Target: response regulatory domain-containing protein from Actinomycetes: MIRIMLLDDQPLLRNGFRTLLDAEDDMQVVAEGADGQEGLALARQHRPDLALVDIQMPVMDGIETTRRVAADPELAEMRVVILTNYGFDEYVFHALRAGAAGFLVKDIEPADLLHSVRVAARGDALLAPSITRMLISRYVAQPLGPEASGGWRS
Starting binder, an antibody Fv with a heavy chain (H:) and a light chain (L:), each numbered sequentially: VH: QVQLQESGPGLVKPSETLSVTCTVSGGSINSILSEWGWIRQPPGKGLEWIGSIIPGTITYYNPSLKSRVTISVDTSKNQFSLKLSSVTAADTAVYYCARYDLRMKSKRKRFRWELEVHWGQGTLVTVSS VL: DIQMTQSPSTLSASVGDSVTITCRASQSILVYLAWYQQKPGKAPKLLIYKASYLKSGVPSRFSGSGSGTEFTLTISSLQPDDFATYYCQQDYDLTFTFGQGTKLEIK

Predicted structure:
């Protein structure tokens, strides 16, 4: 059973992701919050395996939430995956440097989200071929010059 | 295999604009997985971070230099540049460009992001009349 | 603006000694601190990131620790190659402030 926390300030969007995740036999959403400060308290209370965290949230954003999770020894086993709107992909480097296990966009296909949750929960690389194609397809929709990726591997 | 090479004027007169260019080879500068920075070191002194850029997105500047500094990217030449205006003798330094990369590493069947920092060789710029 | 203060400024030691260098931040930076080594005429080299994570290829005699405002770099069993200048750098906020440096000299 993969125990998941959702952090996003948009209640309708959280409800959609919760419904999708809870429908899986191996997944359960155990906590939901609207900001990173609430999320830290919920993480300590429920000890989820994985947190799906939006970047733009009131009080404490997703990057600062990730920093505080990574710095907290009591949360060392919890993995953070950023799940954000298309227009915030410029924060990929900062989120991963802060300690996020991965970075996803909210318009992700349901099957790809479920796969990404399973990969992240078992401690595997988020650069599985399906995740890599998903990230590449989102960034190909932007004006791309020649791109040198920094060390993506699976 | 990415290589960084600074090129600069060597000598700049006081009150003028200092300009240094970093040429990137063996990889593209236009990547959201990399951050590109400028660091300087006055002779015999410590390191000072000047600023950084993620191309096409955000530029960050050292607050003490922010009013005089511009960092720009030329993706067609695979270069990024530093301009520092109104220079004085205090701006004499070796100027380094750097690339901050993240690489995925495996440790005990878990993956984590490891920071890589690639530096150019540095170029001395002297401010003197 | 986050200020980083290193101590000592200069440290003399012999091959085989163990030494500790301290870095202090003016406010909490959690664990977001890096350590660099620089030899004369060369660009700096990253040794440690996130306070305690040893870069691949860096000898295990280097170790880092600390959180919040106080951090240490420890070099056990000094080798001749270790005599260099060491810098800490915060990377908590997006302004990447360096410490002043610690010169490690051979006795």
């Amino acid at each position: 059973m993969i125990r998941i926390m959702l952090l996003d300030d948009q209640p309708l969007l959280r409800n959609g992701f919760r419904t999708l995740l809870d429908a899986e036999d191996d997944m359960q959403v155990v906590a939901e919050g609207a900001d990173g400060q609430e999320g830290l308290a919920l993480a300590r209370q429920h000890r989820p395996d994985l947190a799906l965290v939006d970047i733009q949230m009131p009080v404490m954003d997703g990057i600062e939430t990730t920093r505080r999770v990574a710095a907290d020894p009591e949360l060392a086993e919890m993995r953070v995956v950023i799940l954000t709107n298309y227009g915030f992909d410029e924060y990929v480097f900062h989120a991963l440097r802060a300690g996020a296990a991965g970075f996803l966009v909210k318009d992700i296909e349901p099957a790809d989200l479920l796969h990404s949750v399973r990969v992240a929960a078992r401690g595997d690389a988020l650069l599985a071929p399906s995740i890599t194609r998903m990230l590449i397809s989102r960034y190909v929709a932007q004006p791309l010059g020649p791109e040198a990726s920094g060390g993506w591997r699976s | 295999q990415v290589q960084l090479q600074e090129s600069g004027p060597g000598l700049v007169k006081p009150s003028e604009t200092l300009s240094v260019t970093c040429t990137v080879s063996g990889g593209s500068i236009n990547s959201i997985l990399s951050e590109w920075g400028w660091i300087r070191q006055p002779p015999g002194k410590g390191l000072e971070w000047i600023g950084s850029i993620i191309p096409g997105t955000i530029t960050y500047y050292n607050p003490s230099l922010k009013s005089r500094v511009t960092i720009s990217v030329d993706t067609s030449k695979n270069q990024f540049s530093l301009k520092l205006s109104s220079v004085t003798a205090a701006d004499t330094a070796v100027y380094y460009c750097a690339r901050y990369d993240l690489r995925m590493k495996s440790k005990r069947k878990r993956f984590r992001w490891e920071l890589e920092v690639h530096w150019g060789q540095g170029t001395l710029v002297t401010v003197s009349s | 603006d986050i200020q980083m203060t290193q101590s000592p400024s200069t440290l003399s030691a012999s091959v085989g000694d163990s030494v500790t260098i301290t870095c202090r931040a003016s406010q909490s930076i959690l664990v977001y601190l890096a350590w660099y080594q620089q030899k004369p005429g060369k660009a700096p080299k990253l040794l440690i990131y996130k306070a305690s994570y040893l870069k691949s290829g860096v000898p295990s005699r280097f170790s880092g620790s600390g959180s919040g405002t106080e951090f240490t770099l420890t070099i056990s069993s000094l080798q001749p190659d270790d005599f260099a200048t060491y810098y800490c750098q915060q990377d908590y906020d997006l302004t990447f402030t360096f410490g002043q440096g610690t010169k490690l000299e051979i006795k």
All structures here are computed, and each change in binding reflects how a structure prediction model rates that mutant's interface; nothing has been measured.

Q: The first mutant carries two heavy-chain replacements, H:Ile32Met in CDR-H1 and H:Phe111Tyr in CDR-H3. How does it compare with the starting design?

A: The pair is predicted to be tolerated, with binding about the same. H:Ile32 only grazes target Val92 and Phe93, whereas H:Met32 lies against target Leu135, Ile136 and Trp152. H:Tyr111 keeps everything H:Phe111 had: backbone hydrogen bonds to target Arg79 and Gly123, and contact with target Asp124 and Ala125. Elsewhere, H:Thr57 loses its contact with target Glu90. The new methionine contacts may be offset by that loss. Neither replacement is carried forward, so the starting design remains the working design.

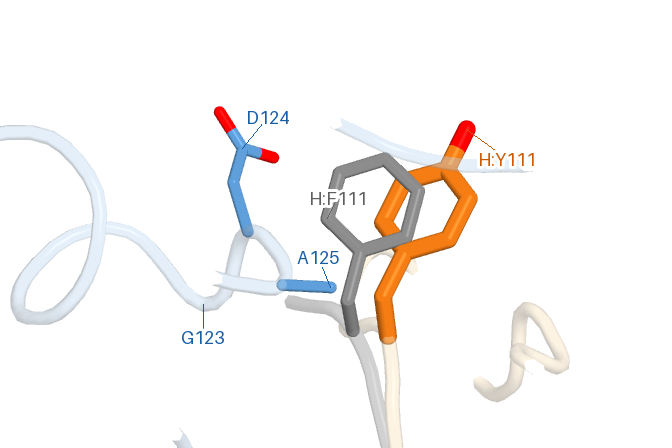
H:Phe111Tyr beside target Gly123, Asp124 and Ala125, with the old side chain in gray, the new one in orange and the target's residues in blue. Dashes in these pictures mark polar contacts in a single prediction; the discussion ignores those that don't recur across predictions.

Q: Next come two neighbors in CDR-H1, H:Ser34Ala and H:Glu35Leu. What becomes of binding?

A: This mutant is predicted to bind far more weakly. In the working design, H:Glu35 rests against target Phe93 and forms a salt bridge with target Arg97, while H:Ser34 makes only slight contact with target Phe93. For the mutant, the model offers no placement reliable enough to read new contacts from. A likely factor is charge: leucine can still touch a phenylalanine, but it cannot pair with an arginine. The two replacements were made together, so the share of each is unknown. Both are dropped.

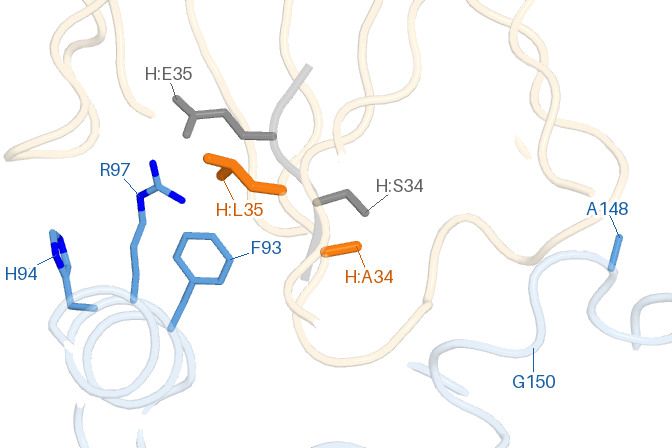
H:Glu35Leu and H:Ser34Ala near target Phe93, His94, Arg97, Ala148 and Gly150.

Q: Now one replacement falls in each chain: H:Ser106Arg in CDR-H3 and L:Leu94Tyr in CDR-L3. What does the model predict?

A: Together they are predicted to be advantageous. H:106 has no lasting contact with the target as either serine or arginine. L:Leu94 sits on target His94, and L:Tyr94 does the same. The binder also shifts, bringing H:Ile32 against target Leu135 but costing H:Phe111 its backbone hydrogen bond to target Arg79. Tyrosine may suit this spot because its aromatic ring offers a broad face to a histidine, though the contacts do not fully account for the gain. Both replacements are kept, giving a new working design with H:Arg106 and L:Tyr94.

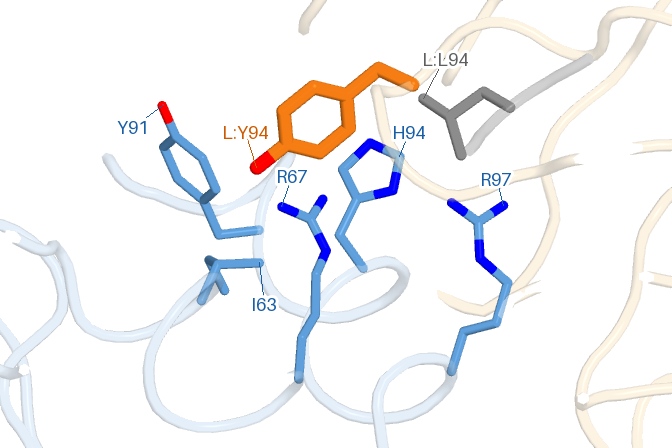
L:Leu94Tyr near target Ile63, Arg67, Tyr91, His94 and Arg97.

Q: H:Asp101Ser in CDR-H3 is paired with L:Tyr32His in CDR-L1. Does the working design absorb them?

A: No; the mutant is predicted to be severely damaging to binding. H:101 touches target Phe93 only lightly, before and after. The larger change is at L:32. There the tyrosine contacts target Arg67 and Ala98 and hydrogen-bonds to the backbone of both, while the histidine keeps only its contact with Arg67. The pose moves as well, and H:Ile32 leaves target Val92 while L:Tyr92 leaves target Glu64. Histidine's smaller, more polar ring may be a poorer cover for this patch. The working design stays as it was.

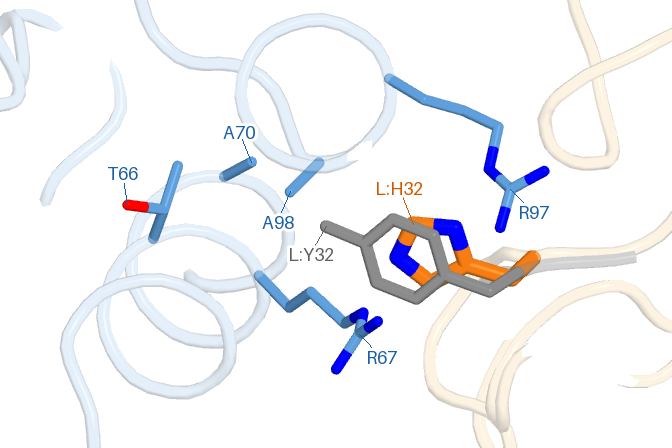
L:Tyr32His near target Thr66, Arg67, Ala70, Arg97 and Ala98.

Q: Two adjacent CDR-L1 residues change next, L:Val31Ile and L:Tyr32Phe. What is the effect?

A: The mutant is predicted to bind more tightly. L:Val31 lies on target Ala71, and the slightly larger isoleucine covers target Ala70 too. L:Phe32 gives up the tyrosine's hydrogen bonds to the backbone of target Arg67 and Ala98, yet still packs against both residues. Away from the changes, H:Arg110 forms a salt bridge with target Glu77. One reading is that apolar cover matters more here than the lost hydrogen bonds, but the pair cannot be separated. Both are carried forward, so the working design now also has L:Ile31 and L:Phe32.

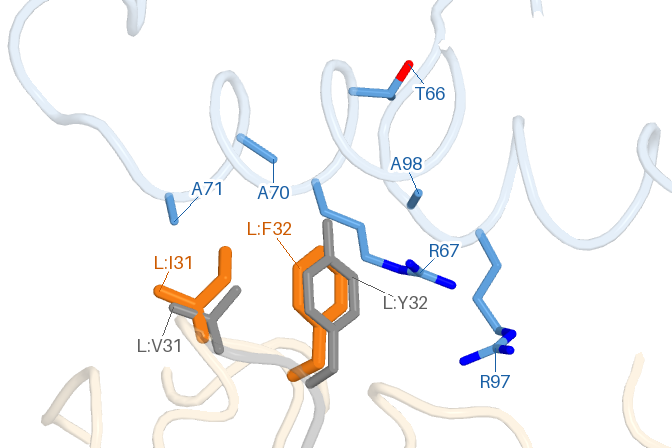
L:Tyr32Phe and L:Val31Ile near target Thr66, Arg67, Ala70, Ala71, Arg97 and Ala98.

Q: On the heavy chain, H:Leu33Tyr in CDR-H1 is combined with H:Ile54Val in CDR-H2. How does this mutant fare?

A: It is predicted to bind more weakly. H:Leu33 contacts target Leu127; H:Tyr33 turns up against target Leu96 instead. H:Ile54 sits firmly on target His94, but H:Val54 scarcely reaches it. The pose shifts, and H:Trp113 loses its own contact with target Leu127. Valine's shorter side chain probably explains the weakened contact at position 54, though not necessarily the whole result. Neither replacement is kept.

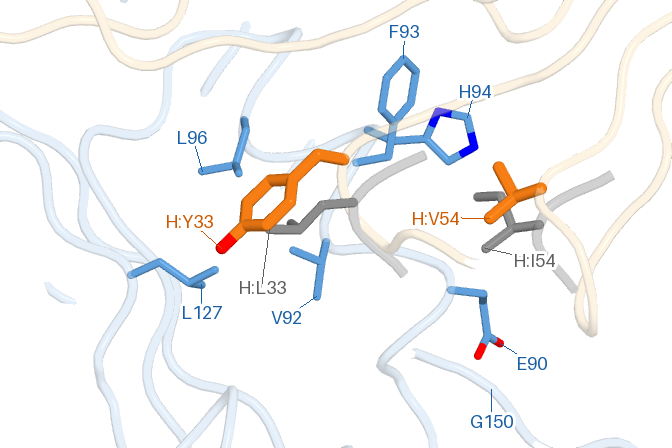
H:Leu33Tyr and H:Ile54Val near target Glu90, Val92, Phe93, His94, Leu96, Leu127 and Gly150.

Q: Two CDR-L3 aromatics are replaced at once, L:Tyr92Ser and L:Phe96Tyr. What follows?

A: Binding is predicted to be about unchanged. L:Tyr92 hydrogen-bonds to target Glu64, packs on Glu64 and Arg67, and makes a backbone hydrogen bond to Arg67; L:Ser92 retains only the last of these. L:Tyr96 stays against target Arg97, as the phenylalanine did, and adds a hydrogen bond to it. With a shift in pose, H:Met104 reaches target Leu127 and H:Leu115 reaches target Arg97, but H:Ile54 and H:Tyr60 lose contacts with target His94, and L:Asp91 loses a backbone hydrogen bond to Arg97. Tyrosine's added polar group may help offset what serine gives up. The working design does not change.

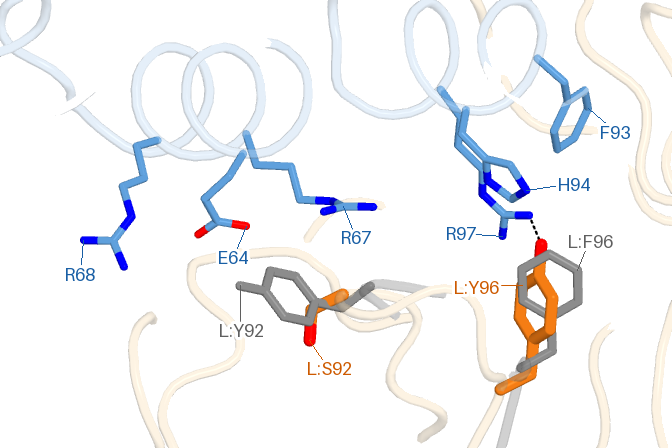
L:Tyr92Ser and L:Phe96Tyr near target Glu64, Arg67, Arg68, Phe93, His94 and Arg97.

Q: H:Phe111Leu in CDR-H3 is tried with L:Phe32Trp in CDR-L1. Is the combination accepted?

A: It is predicted to be damaging. H:Leu111 still lies on target Asp124 and Ala125, but this pose lacks the backbone hydrogen bonds to target Arg79 and Gly123. L:Trp32 holds on to target Arg67 and Ala98 and adds Ala70, so its greater contact brings no predicted benefit. H:Trp113 parts from target Leu127, and H:Arg112 comes close to target Arg79, where two positive charges should repel. The blame cannot be divided between the two replacements, and both are left out.

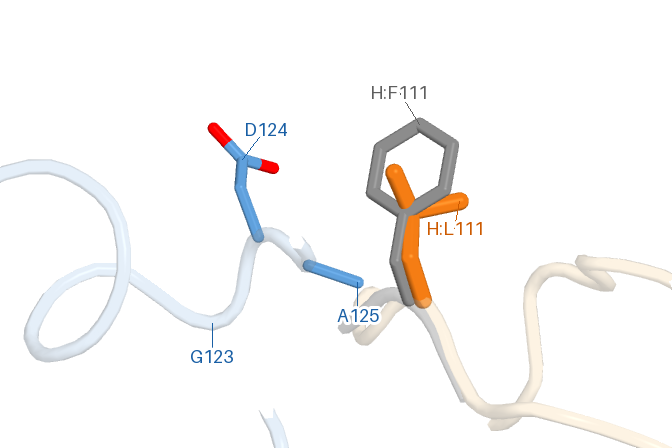
H:Phe111Leu beside target Gly123, Asp124 and Ala125.

Q: Three replacements arrive together: H:Ile32Ser and H:Leu33Val in CDR-H1, and L:Lys50Leu in CDR-L2. What is predicted?

A: Binding is predicted to be far weaker. In the working design, H:Ile32 packs against target Val92 and Leu135, H:Leu33 against target Leu127, and L:Lys50 lightly brushes target Arg97, Ala98 and Gly99. The mutant's placement is too uncertain for its contacts to be compared. A plausible contributor is H:Ser32, a small polar residue where the target presents apolar side chains, but no single replacement is isolated. All three are discarded.

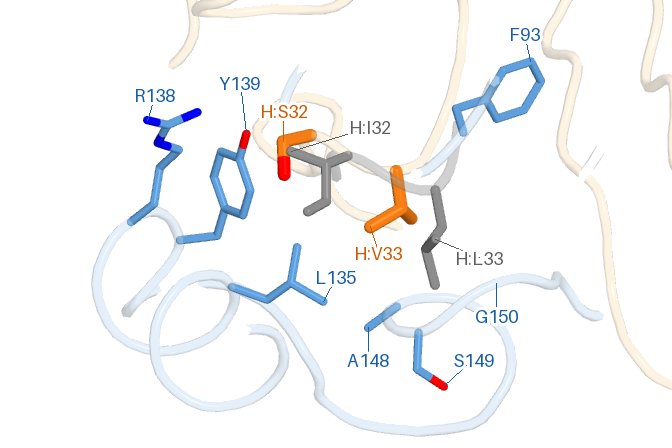
H:Leu33Val and H:Ile32Ser, with the mutant laid onto the earlier design's pose, near target Phe93, Leu135, Arg138, Tyr139, Ala148, Ser149 and Gly150.

Q: In the heavy chain, H:Arg99Tyr and H:Trp113Ser are made together in CDR-H3. How does the mutant compare?

A: It is predicted to be severely damaging. H:Arg99 has just a slight contact with target Glu147, which the tyrosine loses. H:Trp113 does much more: it packs on target Leu96 and Leu127, and its side chain hydrogen-bonds to the backbone of target Ala101. H:Ser113 hardly meets Leu96. In the shifted pose H:Glu35 gains a salt bridge with target Arg97, while H:Thr57 loses target Glu90 and L:Asp91 loses a backbone hydrogen bond to Arg97. Serine is probably too small to replace the tryptophan's broad apolar surface. The working design keeps H:Arg99 and H:Trp113.

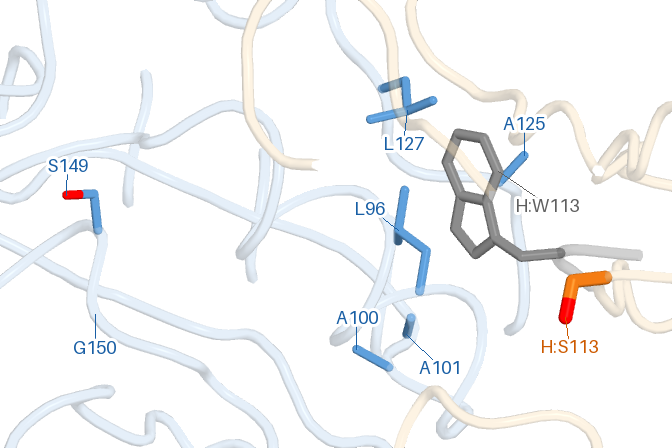
H:Trp113Ser near target Leu96, Ala100, Ala101, Ala125, Leu127, Ser149 and Gly150.

Q: What if H:Arg103Val and H:Phe111Ser are introduced, both in CDR-H3?

A: The mutant is predicted to be tolerated, with no real change in binding. H:103 has no lasting contact with the target in either form. H:Ser111 preserves the backbone hydrogen bonds to target Arg79 and Gly123 and still touches target Asp124 and Ala125. In CDR-H1, H:Ser28 gains contact with target Tyr139, and H:Asn30 packs on target Arg138 and hydrogen-bonds to its backbone. Much of what position 111 contributes seems to come from its backbone, which would explain why so small a side chain is accepted. Neither replacement is adopted.

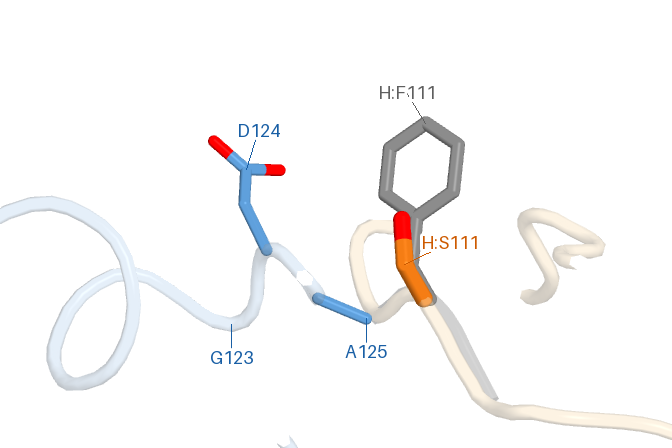
H:Phe111Ser beside target Gly123, Asp124 and Ala125.

Q: H:Gly56Asn and H:Tyr60Asn in CDR-H2 are joined by L:Asp91Pro in CDR-L3. What does the trio do?

A: It is predicted to bind more weakly. H:56 lacks steady target contact before and after. H:Tyr60 packs on and hydrogen-bonds to target His94, and H:Asn60 does neither. L:Asp91 meets target Arg97 through packing, a salt bridge and a backbone hydrogen bond, of which L:Pro91 keeps only the backbone bond. H:Glu35 picks up a salt bridge with Arg97 and H:Ile58 a contact with target Tyr91, while L:Tyr92 loses its packing on target Glu64. Proline's lack of charge opposite an arginine may be part of the problem. The working design is retained unchanged.

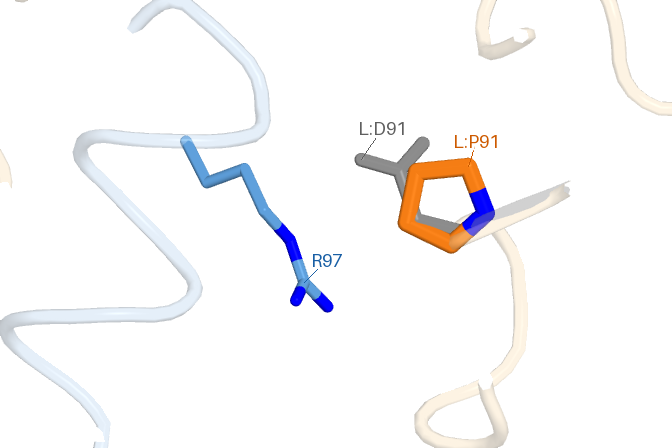
L:Asp91Pro beside target Arg97.

Q: At the tip of CDR-H1, H:Asn30Met and H:Ser31Thr are tried. Does binding move?

A: Hardly; the mutant is predicted to be tolerated. H:Asn30 makes a backbone hydrogen bond to target Gln142 that H:Met30 lacks. H:Ser31 grazes target Ala148, while H:Thr31 packs on target Trp152. The pose shifts, and H:Trp113 loses contact with target Leu127. Threonine's extra methyl group may help it hold the tryptophan, roughly balancing the losses. Neither replacement enters the working design.

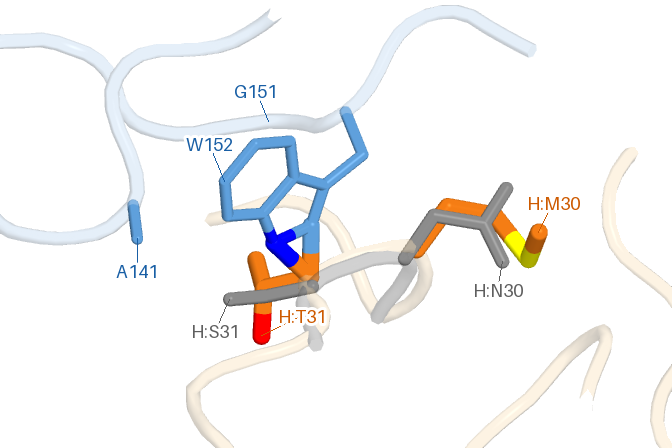
H:Asn30Met and H:Ser31Thr, with the old binder laid onto the new pose, near target Ala141, Gly151 and Trp152.

Q: Three heavy-chain replacements are combined: H:Ile58Thr in CDR-H2, with H:Lys107Arg and H:Phe111Leu in CDR-H3. What is the outcome?

A: The mutant is predicted to be advantageous. H:Ile58 makes no steady target contact, whereas H:Thr58 hydrogen-bonds to target Glu90. H:107 stays clear of the target as lysine or arginine. H:Leu111 retains the backbone hydrogen bonds to target Arg79 and Gly123 and the contacts with Asp124 and Ala125, unlike in the earlier mutant that paired it with L:Trp32. H:Trp113 also gains target Ala101, although H:Arg112 again nears the like-charged Arg79. A polar threonine beside an acid is a reasonable source of the gain, but the three are not tested apart. All are kept, so the working design now has H:Thr58, H:Arg107 and H:Leu111.

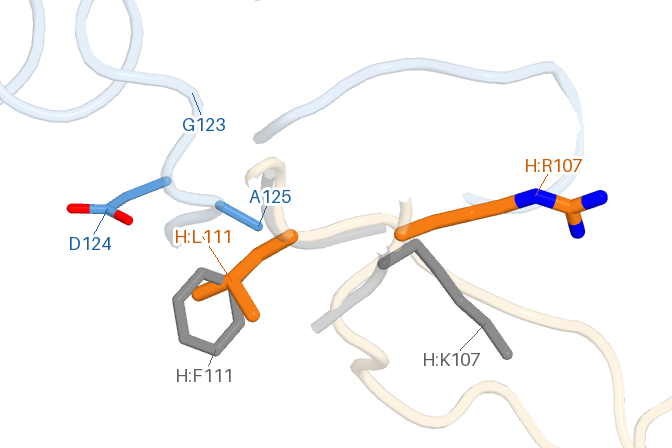
H:Phe111Leu and H:Lys107Arg near target Gly123, Asp124 and Ala125.

Q: H:Ser31Asp in CDR-H1, H:Ile54Leu in CDR-H2 and L:Tyr53Asn in CDR-L2 are applied together. What changes?

A: Very little: binding is predicted to be about the same. H:Asp31 makes light contact with target Arg138 and Arg153, where the serine had none. H:Leu54 packs on target Phe93 and His94 just as H:Ile54 does, and L:53 has no steady contact in either form. L:Lys50 gains a hydrogen bond to the backbone of target Arg97, and H:Arg112 is no longer crowded against target Arg79. Leucine and isoleucine are similar in size and both apolar, which fits the unchanged packing at position 54. The working design stands.

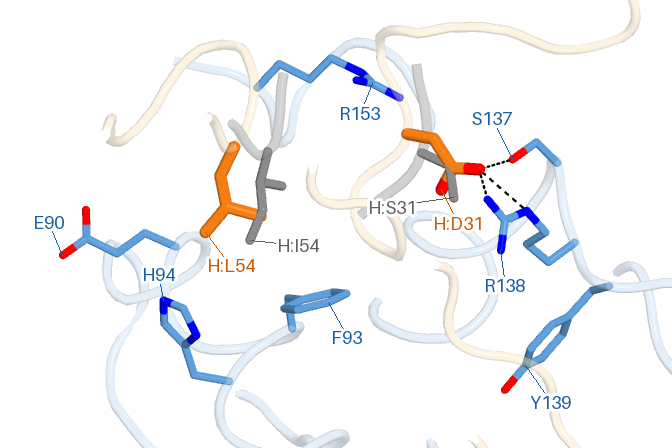
H:Ile54Leu and H:Ser31Asp near target Glu90, Phe93, His94, Ser137, Arg138, Tyr139 and Arg153.

Q: H:Leu33Asp and H:Glu35Ser in CDR-H1 are combined with L:Asp91Arg in CDR-L3. How is this mutant rated?

A: It is predicted to bind far more weakly. In the working design H:Leu33 packs on target Leu127, H:Glu35 on target Phe93, and L:Asp91 holds target Arg97 with a salt bridge and a backbone hydrogen bond. The model cannot place the mutant with confidence, so its contacts are not comparable. Setting L:Arg91 opposite Arg97 would swap attraction for repulsion, a likely contributor among three simultaneous changes. None is carried forward.

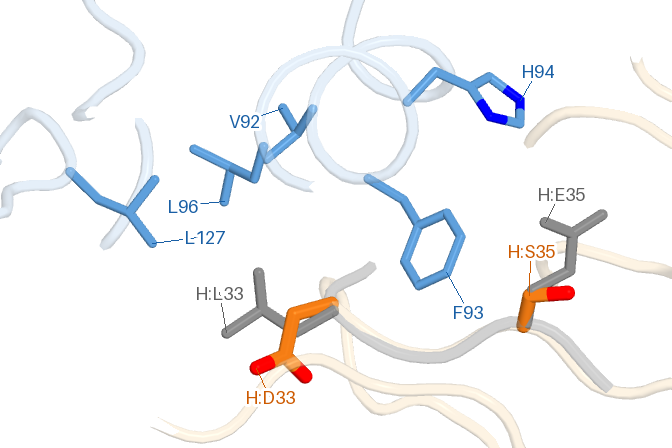
H:Leu33Asp and H:Glu35Ser, with the mutant laid onto the earlier design's pose, near target Val92, Phe93, His94, Leu96 and Leu127.

Q: Which design is the overall best?

A: It is the working design with H:Ile58Thr, H:Ser106Arg, H:Lys107Arg, H:Phe111Leu, L:Val31Ile, L:Tyr32Phe and L:Leu94Tyr, predicted to bind far more tightly than the starting design.
Best design: VH: QVQLQESGPGLVKPSETLSVTCTVSGGSINSILSEWGWIRQPPGKGLEWIGSIIPGTTTYYNPSLKSRVTISVDTSKNQFSLKLSSVTAADTAVYYCARYDLRMKRRRKRLRWELEVHWGQGTLVTVSS VL: DIQMTQSPSTLSASVGDSVTITCRASQSILIFLAWYQQKPGKAPKLLIYKASYLKSGVPSRFSGSGSGTEFTLTISSLQPDDFATYYCQQDYDYTFTFGQGTKLEIK

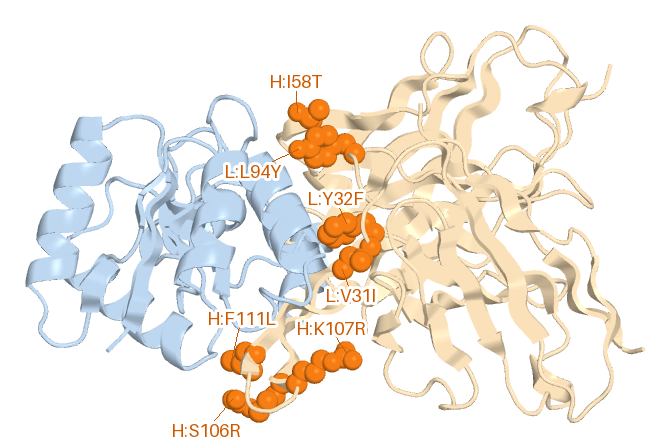
The whole final complex, with the target in pale blue, the binder in pale orange and the side chains that differ from the start as orange spheres.

Q: What does this target want from a binder?

A: The predictions favor apolar side chains at the center of the heavy-chain contact: isoleucine or methionine at H:32, leucine at H:33, isoleucine or leucine at H:54, and tryptophan at H:113. Serine at H:32 or H:113, and valine, tyrosine or aspartate at H:33, all occur in weaker mutants, though always with other changes.

Around target Arg97, they favor acids at H:35 and L:91. Every replacement tried at either position belongs to a weaker mutant, and arginine at L:91 looks especially unsuitable on charge grounds. Near target His94, tyrosine suits H:60 and L:94. Threonine at H:58 can hydrogen-bond to target Glu90, and H:Arg110 can pair with target Glu77.

In the light chain, an apolar residue at L:31 and phenylalanine at L:32 cover target Arg67 and its alanine neighbors; histidine at L:32 is best avoided, and tryptophan has shown no advantage. L:92 and L:96 seem more flexible, having accepted serine and tyrosine together.

At H:111, phenylalanine, tyrosine, serine and leucine can all serve, provided the backbone hydrogen bonds to target Arg79 and Gly123 survive. Positions H:30, H:31 and L:53 also look permissive, so the predictions favor leaving the central contacts intact and exploring there instead.